Designing a minibinder against a bacterial protein-L-isoaspartate O-methyltransferase

Our target is a bacterial protein-L-isoaspartate O-methyltransferase.

Target sequence: MKRLEALFAILFLAVTPLSPTKAPAAGEPEQERRFAAERARLVDSISNYGRPIGESANPAVLAAMRAVPRHLFVPPDRRAEAYRNYPLPIGEGQTISQPSLIALMTHLLRPKKGEVVLEVGTGSGYQAAILSRLVGRVYSIEIVEPLARQAAATLTRLGYANVAVRHGDGYAGWPGHAPFDGIIVTAGAPHIPKPLVDQLKPGGRMVIPVGPSHSTQRLMLITKDARGKVVERFIIAVRFVPLTRKIRG

Starting binder: MDELKEYEIDGYDVFVFFYDTDEDDEDFKRAFIIFIPPNGSDDEEIEEAFEEVIEVVEEELEE

Predicted starting complex, target first:
Amino acid sequence: MKRLEALFAILFLAVTPLSPTKAPAAGEPEQERRFAAERARLVDSISNYGRPIGESANPAVLAAMRAVPRHLFVPPDRRAEAYRNYPLPIGEGQTISQPSLIALMTHLLRPKKGEVVLEVGTGSGYQAAILSRLVGRVYSIEIVEPLARQAAATLTRLGYANVAVRHGDGYAGWPGHAPFDGIIVTAGAPHIPKPLVDQLKPGGRMVIPVGPSHSTQRLMLITKDARGKVVERFIIAVRFVPLTRKIRG
Amino acid sequence: MDELKEYEIDGYDVFVFFYDTDEDDEDFKRAFIIFIPPNGSDDEEIEEAFEEVIEVVEEELEE
């Protein structure tokens, strides 16, 4: 019945990647002040991200998002859109996630200073940069090698020294640094990976969207207790709908 | 200007976040993300609720 939106979303996600560039370009202080103002307005506009789950926003999550320059994690030709609350293509058929969803997922992870977190799906490095401000150490895995290299370079250049990026299969986790206090999966998965659950500490949490990226996803929260019992909670169903004005017909 | 709208559709509480896009040489372009808290329903019921709320939102935006 309504098939036009699915085809539209696929087309916009197939953007050719751009090479990493210095950020900010030319060092224009006025342009960076404009971006900072846009970022603050975006964060204010999504500060009710907890409403669908009946929770108040975490001030630390909002503060981290105000501090991380999202526009430096997107291709230069997309910077004007960086502070819109929707996903943007970052090359290799991948996207930087919608800010309000990033905020909600980061909130659900319950990050604490001193914790060690695994991210599966580094993408641009933006989510890793946010986590870097909230926890003690971030390990991030990206299966697409050019993205992994680009994200690592961006994170280093921008000074996120407590983030390590690895090219690899995120399904297997990162056993050499396991177990983790938290795991966040930022790419949709068809099911909850057992190796990731096995790599949670007792008391650990995992946030994972289950389902196809072009359809409805189930945002799941997995917790592990002191005896290793795993509880899987379906938190909320979510779907992003990009809208374009269209003529009826 | 971002805003949250809440709906009740077939017994579901539905939360829709709207935001403006700068691509609107055609005016009134908005994008939205829909959140539906589970209420014990199966996947098919949740999918039907999403389809219905998308139609409602699209009709509201076209006026």
């Amino acid at each position: 019945m309504k098939r036009l939106e699915a085809l539209f979303a696929i087309l916009f996600l197939a953007v050719t990647p751009l090479s990493p560039t210095k950020a900010p370009a030319a060092g224009e202080p006025e342009q960076e002040r404009r971006f900072a103002a846009e970022r603050a307005r975006l964060v204010d506009s999504i500060s009710n991200y907890g409403r669908p789950i009946g929770e108040s926003a975490n001030p630390a999550v909002l503060a981290a998002m105000r501090a991380v320059p999202r526009h430096l994690f997107v291709p230069p030709d997309r910077r004007a859109e960086a502070y819109r609350n929707y996903p943007l293509p970052i090359g290799e058929g991948q996207t930087i996630s919608q800010p309000s969803l990033i905020a909600l997922m980061t909130h659900l992870l319950r990050p604490k200073k001193g914790e060690v977190v695994l991210e599966v799906g580094t993408g641009s490095g933006y989510q890793a940069a946010i986590l870097s401000r909230l926890v003690g150490r971030v390990y991030s895995i990206e299966i697409v090698e050019p993205l992994a290299r680009q994200a690592a370079a961006t994170l280093t250049r921008l000074g996120y020294a407590n983030v390590a990026v690895r090219h690899g299969d995120g399904y297997a986790g990162w056993p050499g640094h396991a177990p983790f206090d938290g795991i966040i999966v930022t790419a949709g998965a068809p099911h909850i990976p057992k190796p990731l659950v096995d790599q949670l500490k007792p008391g650990g949490r995992m946030v994972i969207p289950v389902g196809p990226s072009h359809s409805t996803q189930r945002l799941m929260l997995i917790t592990k207790d002191a005896r290793g019992k795993v509880v899987e909670r379906f938190i909320i169903a979510v779907r992003f709908v990009p809208l374009t004005r269209k003529i009826r017909g | 200007m971002d805003e949250l709208k809440e709906y009740e559709i077939d017994g579901y509480d539905v939360f829709v976040f709207f935001y403006d896009t700068d691509e609107d040489d055609e005016d009134f372009k908005r994008a939205f993300i829909i959140f539906i808290p589970p209420n014990g329903s199966d996947d098919e019921e949740i999918e039907e609720a999403f389809e219905e709320v998308i139609e409602v939102v699209e009709e509201e935006l076209e006026e």

Every structure and outcome we discuss is a computed prediction, untested by experiment.

1. In silico, the binder changes T21D, I33T and P37Q should leave affinity about where it starts. D21 gains a salt bridge to target R84. T33 trades hydrophobic contact with target V238 and F240 for a hydrogen bond to Q98, and Q37 leaves target I236 for the backbone of P52. Polar gains may offset lost packing, and the starting design remains our baseline.

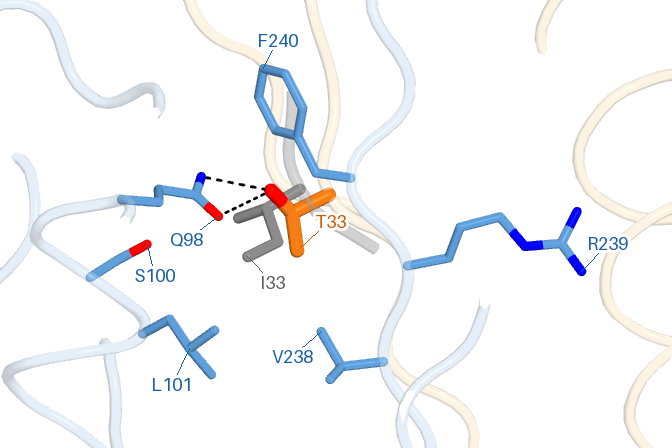
I33T near target Q98, V238 and F240, with the old side chain gray, the new one orange and target residues blue. Only one of the repeated predictions is pictured each time, with dashes for its possible hydrogen bonds; the discussion ignores those that don't recur across predictions.

2. Relative to the baseline, F28L with I54L weakens the predicted association. Loop position 28 only grazes the target either way, but helix position 54 gives up target V241. Binder F50 also loses target T216, A237 and V238, so the helix may be less well seated.

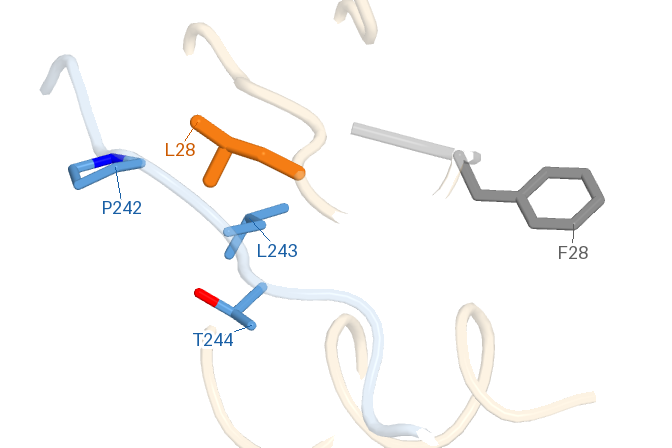
F28L near target P242, L243 and T244, with the old binder laid onto the new pose.

3. Next come F17Y and P38N, and predicted binding improves. On the binder's second strand, Y17 leaves target P52 to rest against S100 and hydrogen-bond to N48. Loop residue N38 bonds to the backbone of target F234 and I235, using donor groups that proline lacks. This candidate becomes the baseline.

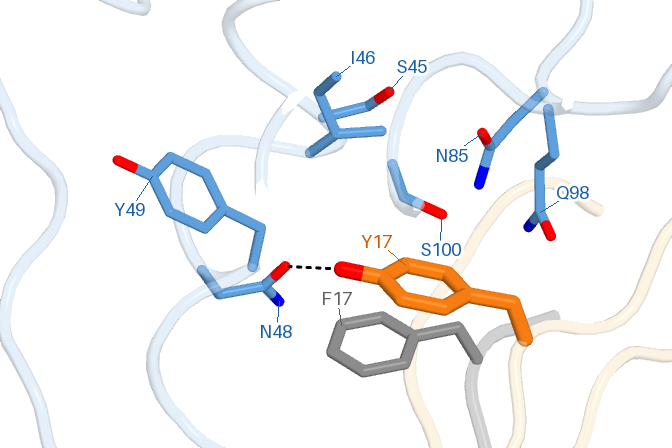
F17Y near target N48, Y49 and S100.

4. After D20Y, D43K and E58D, the binder is expected to hold on more loosely. Y20 loses a backbone hydrogen bond to target R84, and D58 moves from target L243 to R245. K43 replaces the salt bridge to target R218 with a like charge, a plausible penalty. We keep the baseline.

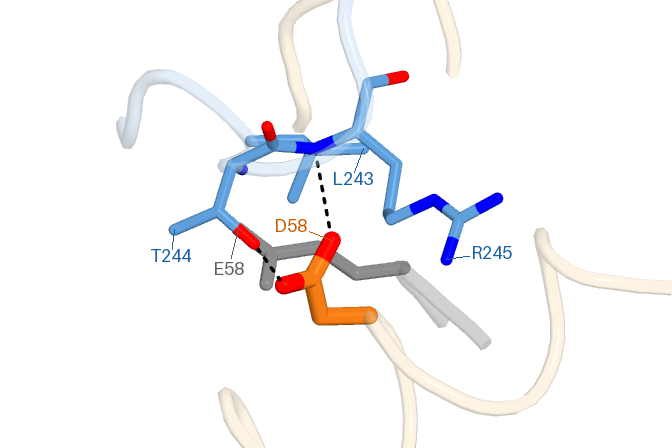
E58D near target L243, T244 and R245.

5. A flag on Y17F: probably no effect on predicted affinity. Without the hydroxyl, the bond to target N48 goes, but the ring still meets S100. That suggests P38N supplied the earlier gain. Y17 stays.

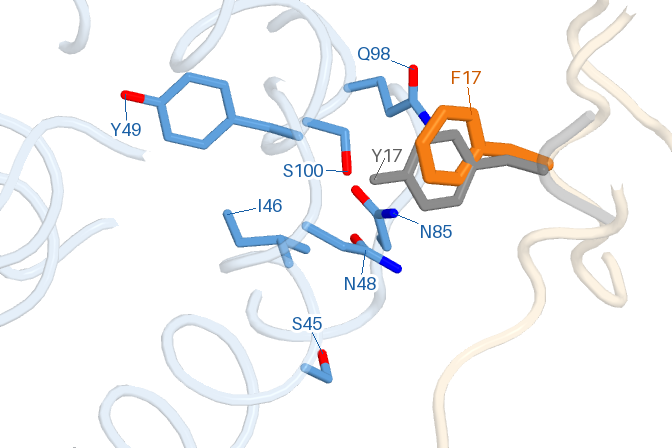
Y17F near target N48, Y49 and S100.

6. In silico, D2H, F15W and E47H should lower affinity. H2 lets go of target N85, and H47 has only a hydrogen bond to target R239 where glutamate had a salt bridge. W15 still covers target R51 and P52, but binder L4 and E6 no longer pack against R51, perhaps crowded by the larger ring.

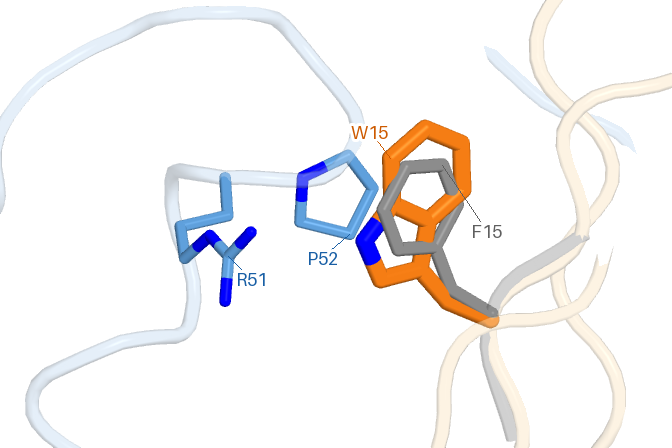
F15W beside target R51 and P52.

7. Compared with the baseline, E6D, F15V and A31I weaken the modelled association. D6 keeps the salt bridge to target R51, but neither it nor the small V15 packs against that arginine. I31 moves from target F240 to P242. Uncovering R51 may be part of the cost.

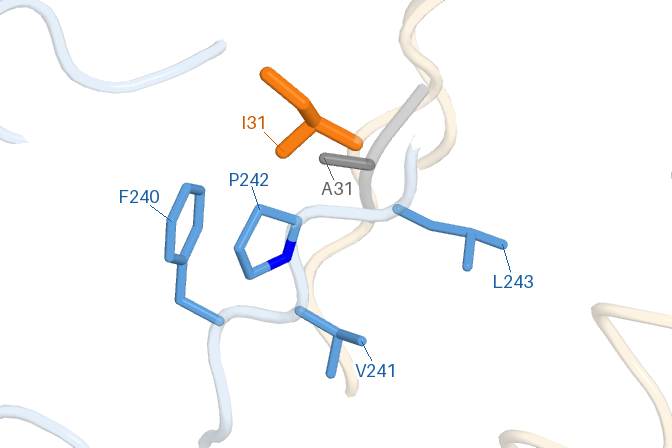
A31I near target F240, V241 and P242.

8. Now we take Y17L with Y19V, and predicted binding holds. L17 only brushes target S100, and V19 loses the tyrosine's packing against target N85, Y86 and F240. Neither ring seems essential in this pose, though the baseline keeps both.

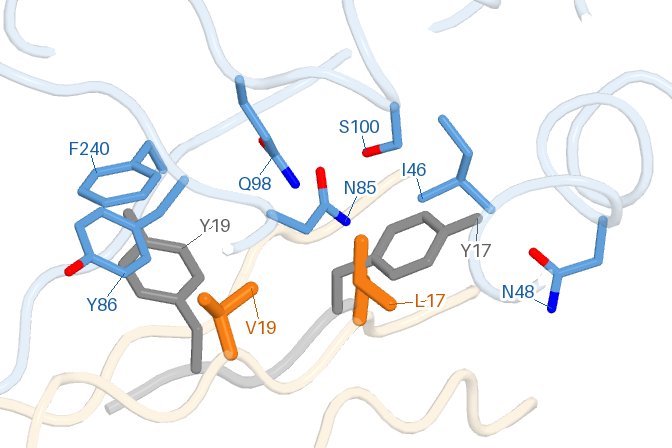
Y17L and Y19V near target N85, Y86, S100 and F240.

9. After K29P, the binder is predicted to grip more tightly. The lysine hardly reached the target, whereas P29 lies against target F240. The binder repositions, and its Y19 now meets target P87 and hydrogen-bonds to Q98. Its third strand slips by a residue, so I33 replaces I34 opposite target R239. Proline may stiffen the preceding loop in a way that suits this arrangement. This is our new baseline.

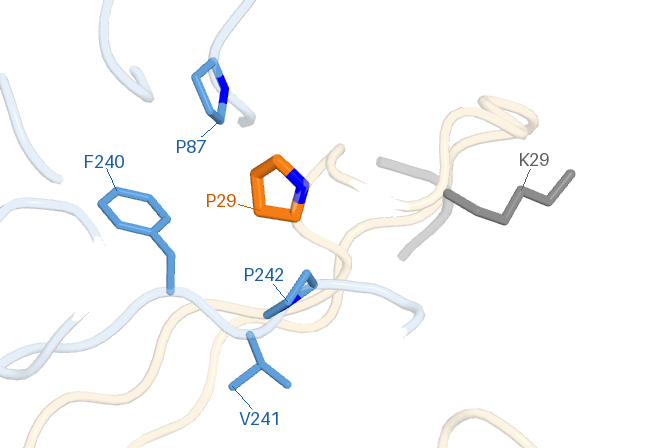
K29P near target P87 and F240, with the old binder laid onto the new pose.

10. A flag on E23P: a possible loss of predicted affinity. This loop position loses its salt bridge to target R78, and binder D20 loses its backbone bond to target R84. Here proline removes a seemingly useful charge and may also distort the loop.

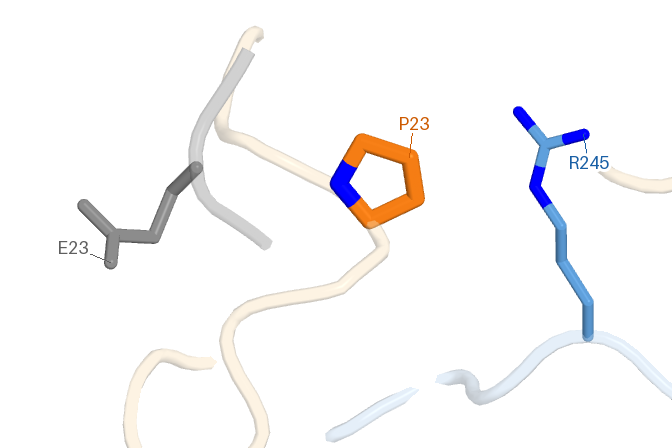
E23P with target R245, the old binder laid onto the new pose.

11. In silico, D2Q and Y17H should not alter affinity. Q2 exchanges target N85 for hydrogen bonds to S45 and N48, while H17 moves from target S100 to N85. The contacts seem simply redistributed, and the baseline stands.

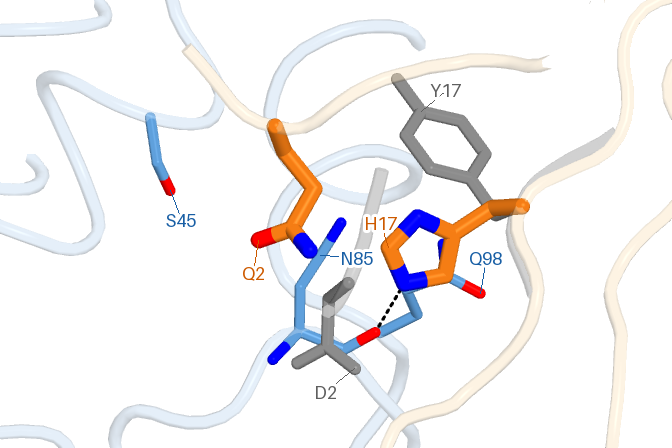
D2Q and Y17H near target S45, N85 and Q98, with the old binder laid onto the new pose.

12. Against the baseline, F28A with F50V weakens the predicted association. A28 loses the ring's contact with target Y86. F50 spanned target T216, A237, V238 and R239, but valine reaches only R239. The binder also shifts, taking P29 off target F240, so we cannot assign the loss to one site.

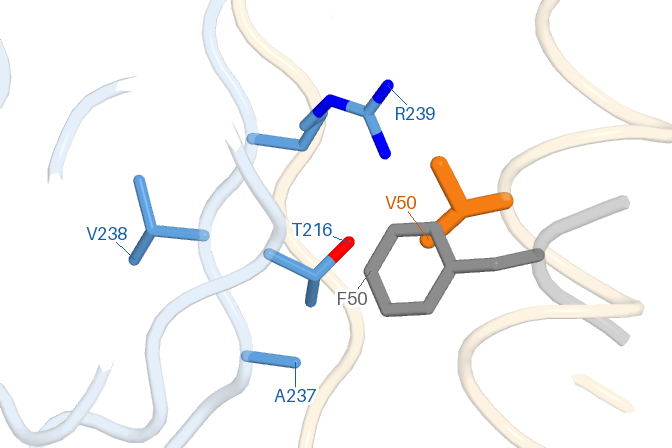
F50V near target T216, A237, V238 and R239.

13. We turn to P29A, F32K and I33V, and predicted binding worsens. A29 leaves target F240 for L243. F32 sat among target L101, V238 and F240, a greasy patch ill suited to lysine. K32 pairs with target V241 instead, and V33 turns toward target Q98 and F240. The strand appears to slip back to its earlier register.

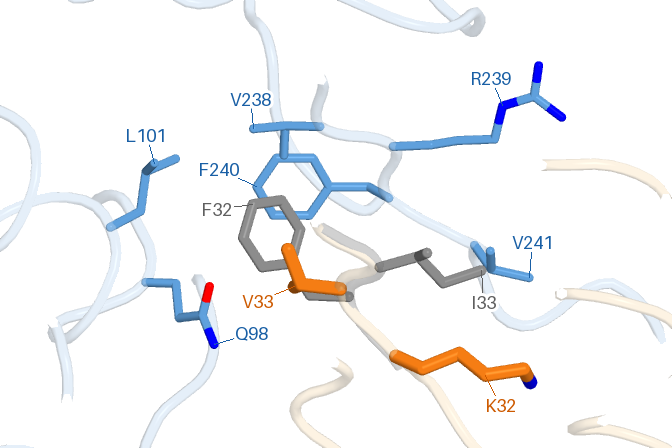
F32K and I33V near target L101, V238, F240 and V241.

14. After F35Y and D43Q, the binder should hold on about as tightly as the baseline. In a shifted pose, Y35 hydrogen-bonds to target Q98 and contacts I236 and V238. Q43 loses the salt bridge to target R218, while binder D27 gains one to target R78. These may balance, and we adopt neither change.

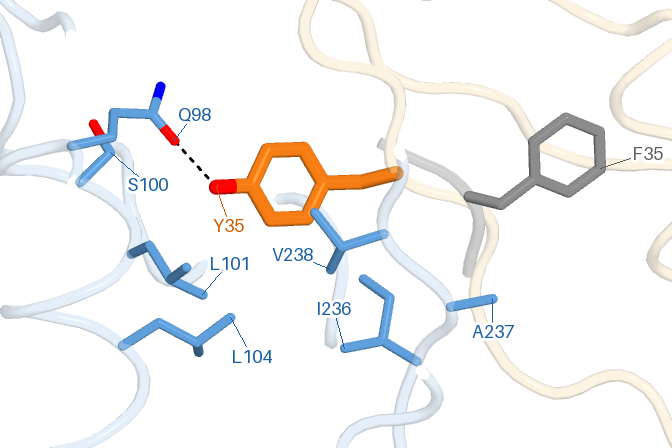
F35Y near target Q98, I236 and V238, with the old binder laid onto the new pose.

15. A flag on D43E with V57A: a large predicted loss of affinity. E43 keeps the salt bridge to target R218, whereas A57 no longer reaches target V241. The binder shifts and loses contact with target P87 and F240 at Y19 and P29, respectively. I suspect the missing valine, but no candidate isolates it.

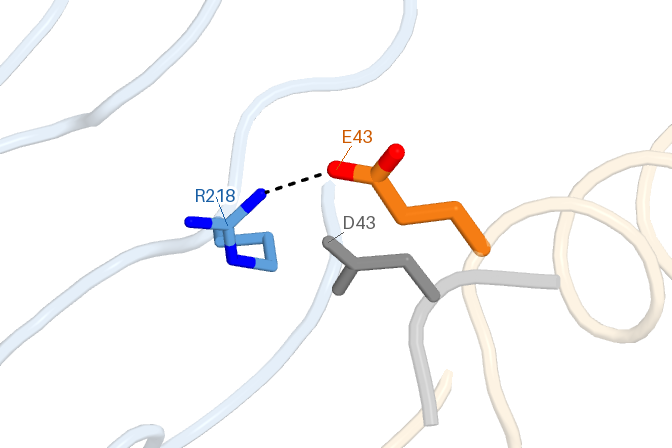
D43E beside target R218.

16. In silico, Y17W should lower affinity. Tryptophan keeps target S100 and adds Y49, while binder L4 moves from target P52 to R51. The contacts do not clearly explain the loss. Since F, L and H were tolerated at 17, tryptophan may just be too bulky.

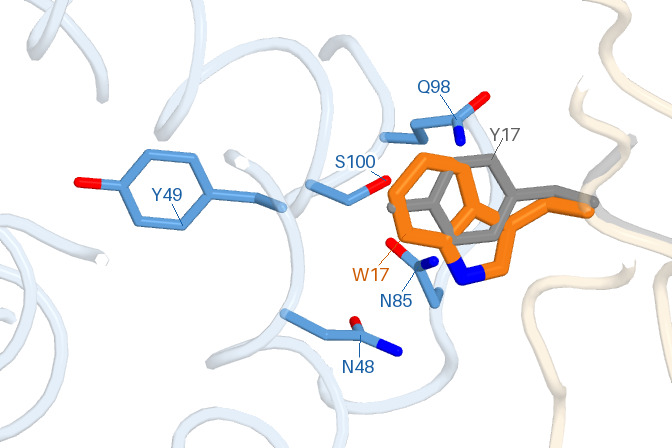
Y17W near target N48, Y49 and S100.

17. Relative to the baseline, D43A with F50L weakens the computed association. A43 touches target R218 and F234 but cannot form a salt bridge, and L50 retains only target R239. The binder shifts, pulling its Y19 from target P87 and Q98. Any of these losses could contribute.

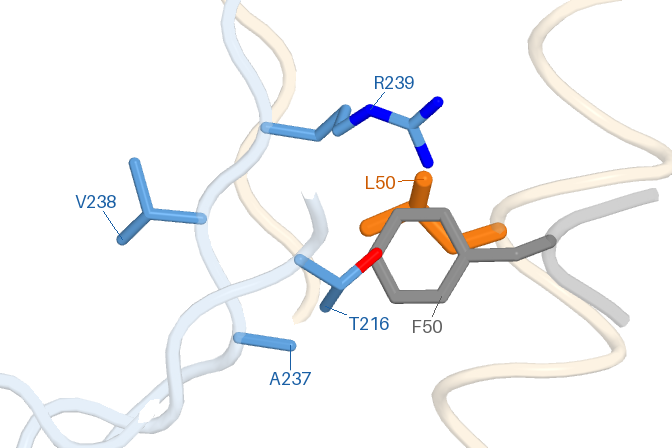
F50L near target T216, A237, V238 and R239.

18. Here the changes are L4F, I36V and F50I, and predicted binding improves. F4 moves from target P52 to N48 and R51, where a flat ring suits the planar side-chain groups. V36 keeps target P52. I50 retains only target T216, so broad aromatic coverage there is evidently not required. No change can take sole credit, and all three carry forward.

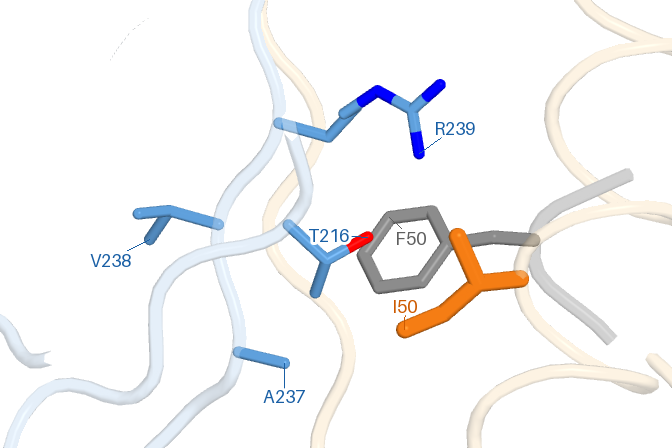
F50I near target T216, A237, V238 and R239.

That candidate is our best overall, with a confidently modelled interface and predicted binding far better than at the start. It carries L4F, F17Y, K29P, I36V, P38N and F50I.

Final binder: MDEFKEYEIDGYDVFVYFYDTDEDDEDFPRAFIIFVPNNGSDDEEIEEAIEEVIEVVEEELEE

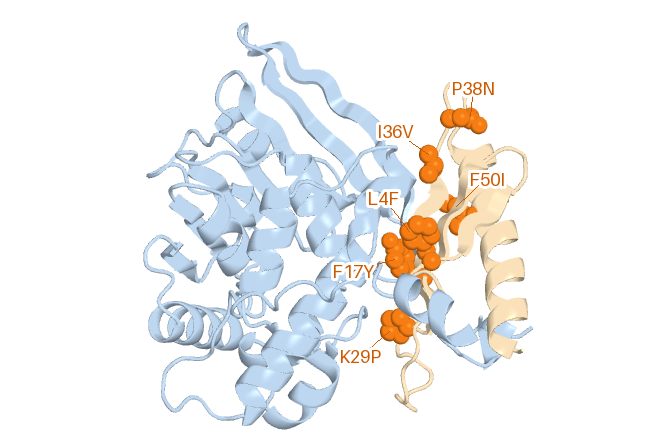
The final complex, with the target pale blue, the binder pale orange and side chains that differ from the start as orange spheres.

So what does this target want? The predictions favor a binder strand paired with target A237, R239 and V241, entered through a proline at binder position 29 that rests against target F240. They favor hydrophobic side chains at binder 32, facing target L101, V238 and F240, and at 57, facing target V241. Phenylalanines at binder 4 and 15 cover target R51, while tyrosine at 19 and phenylalanine at 28 meet target Y86 and P87. Asparagine at 38 probably helped, although it makes no steady contact in the final model.

Acidic groups suit the surrounding arginines: binder E6 meets target R51, D20 meets R84, E23 meets R78, D43 and E47 meet R218, and E51 meets R239. Binder position 17 accepts several side chains, and 50 can be isoleucine, though valine and leucine there appeared in weaker candidates.

The predictions argue against tryptophan at binder 17 and proline at 23. Less certainly, because these came with other changes, they disfavor lysine at 32 or 43, valine or tryptophan at 15, and alanine at 57.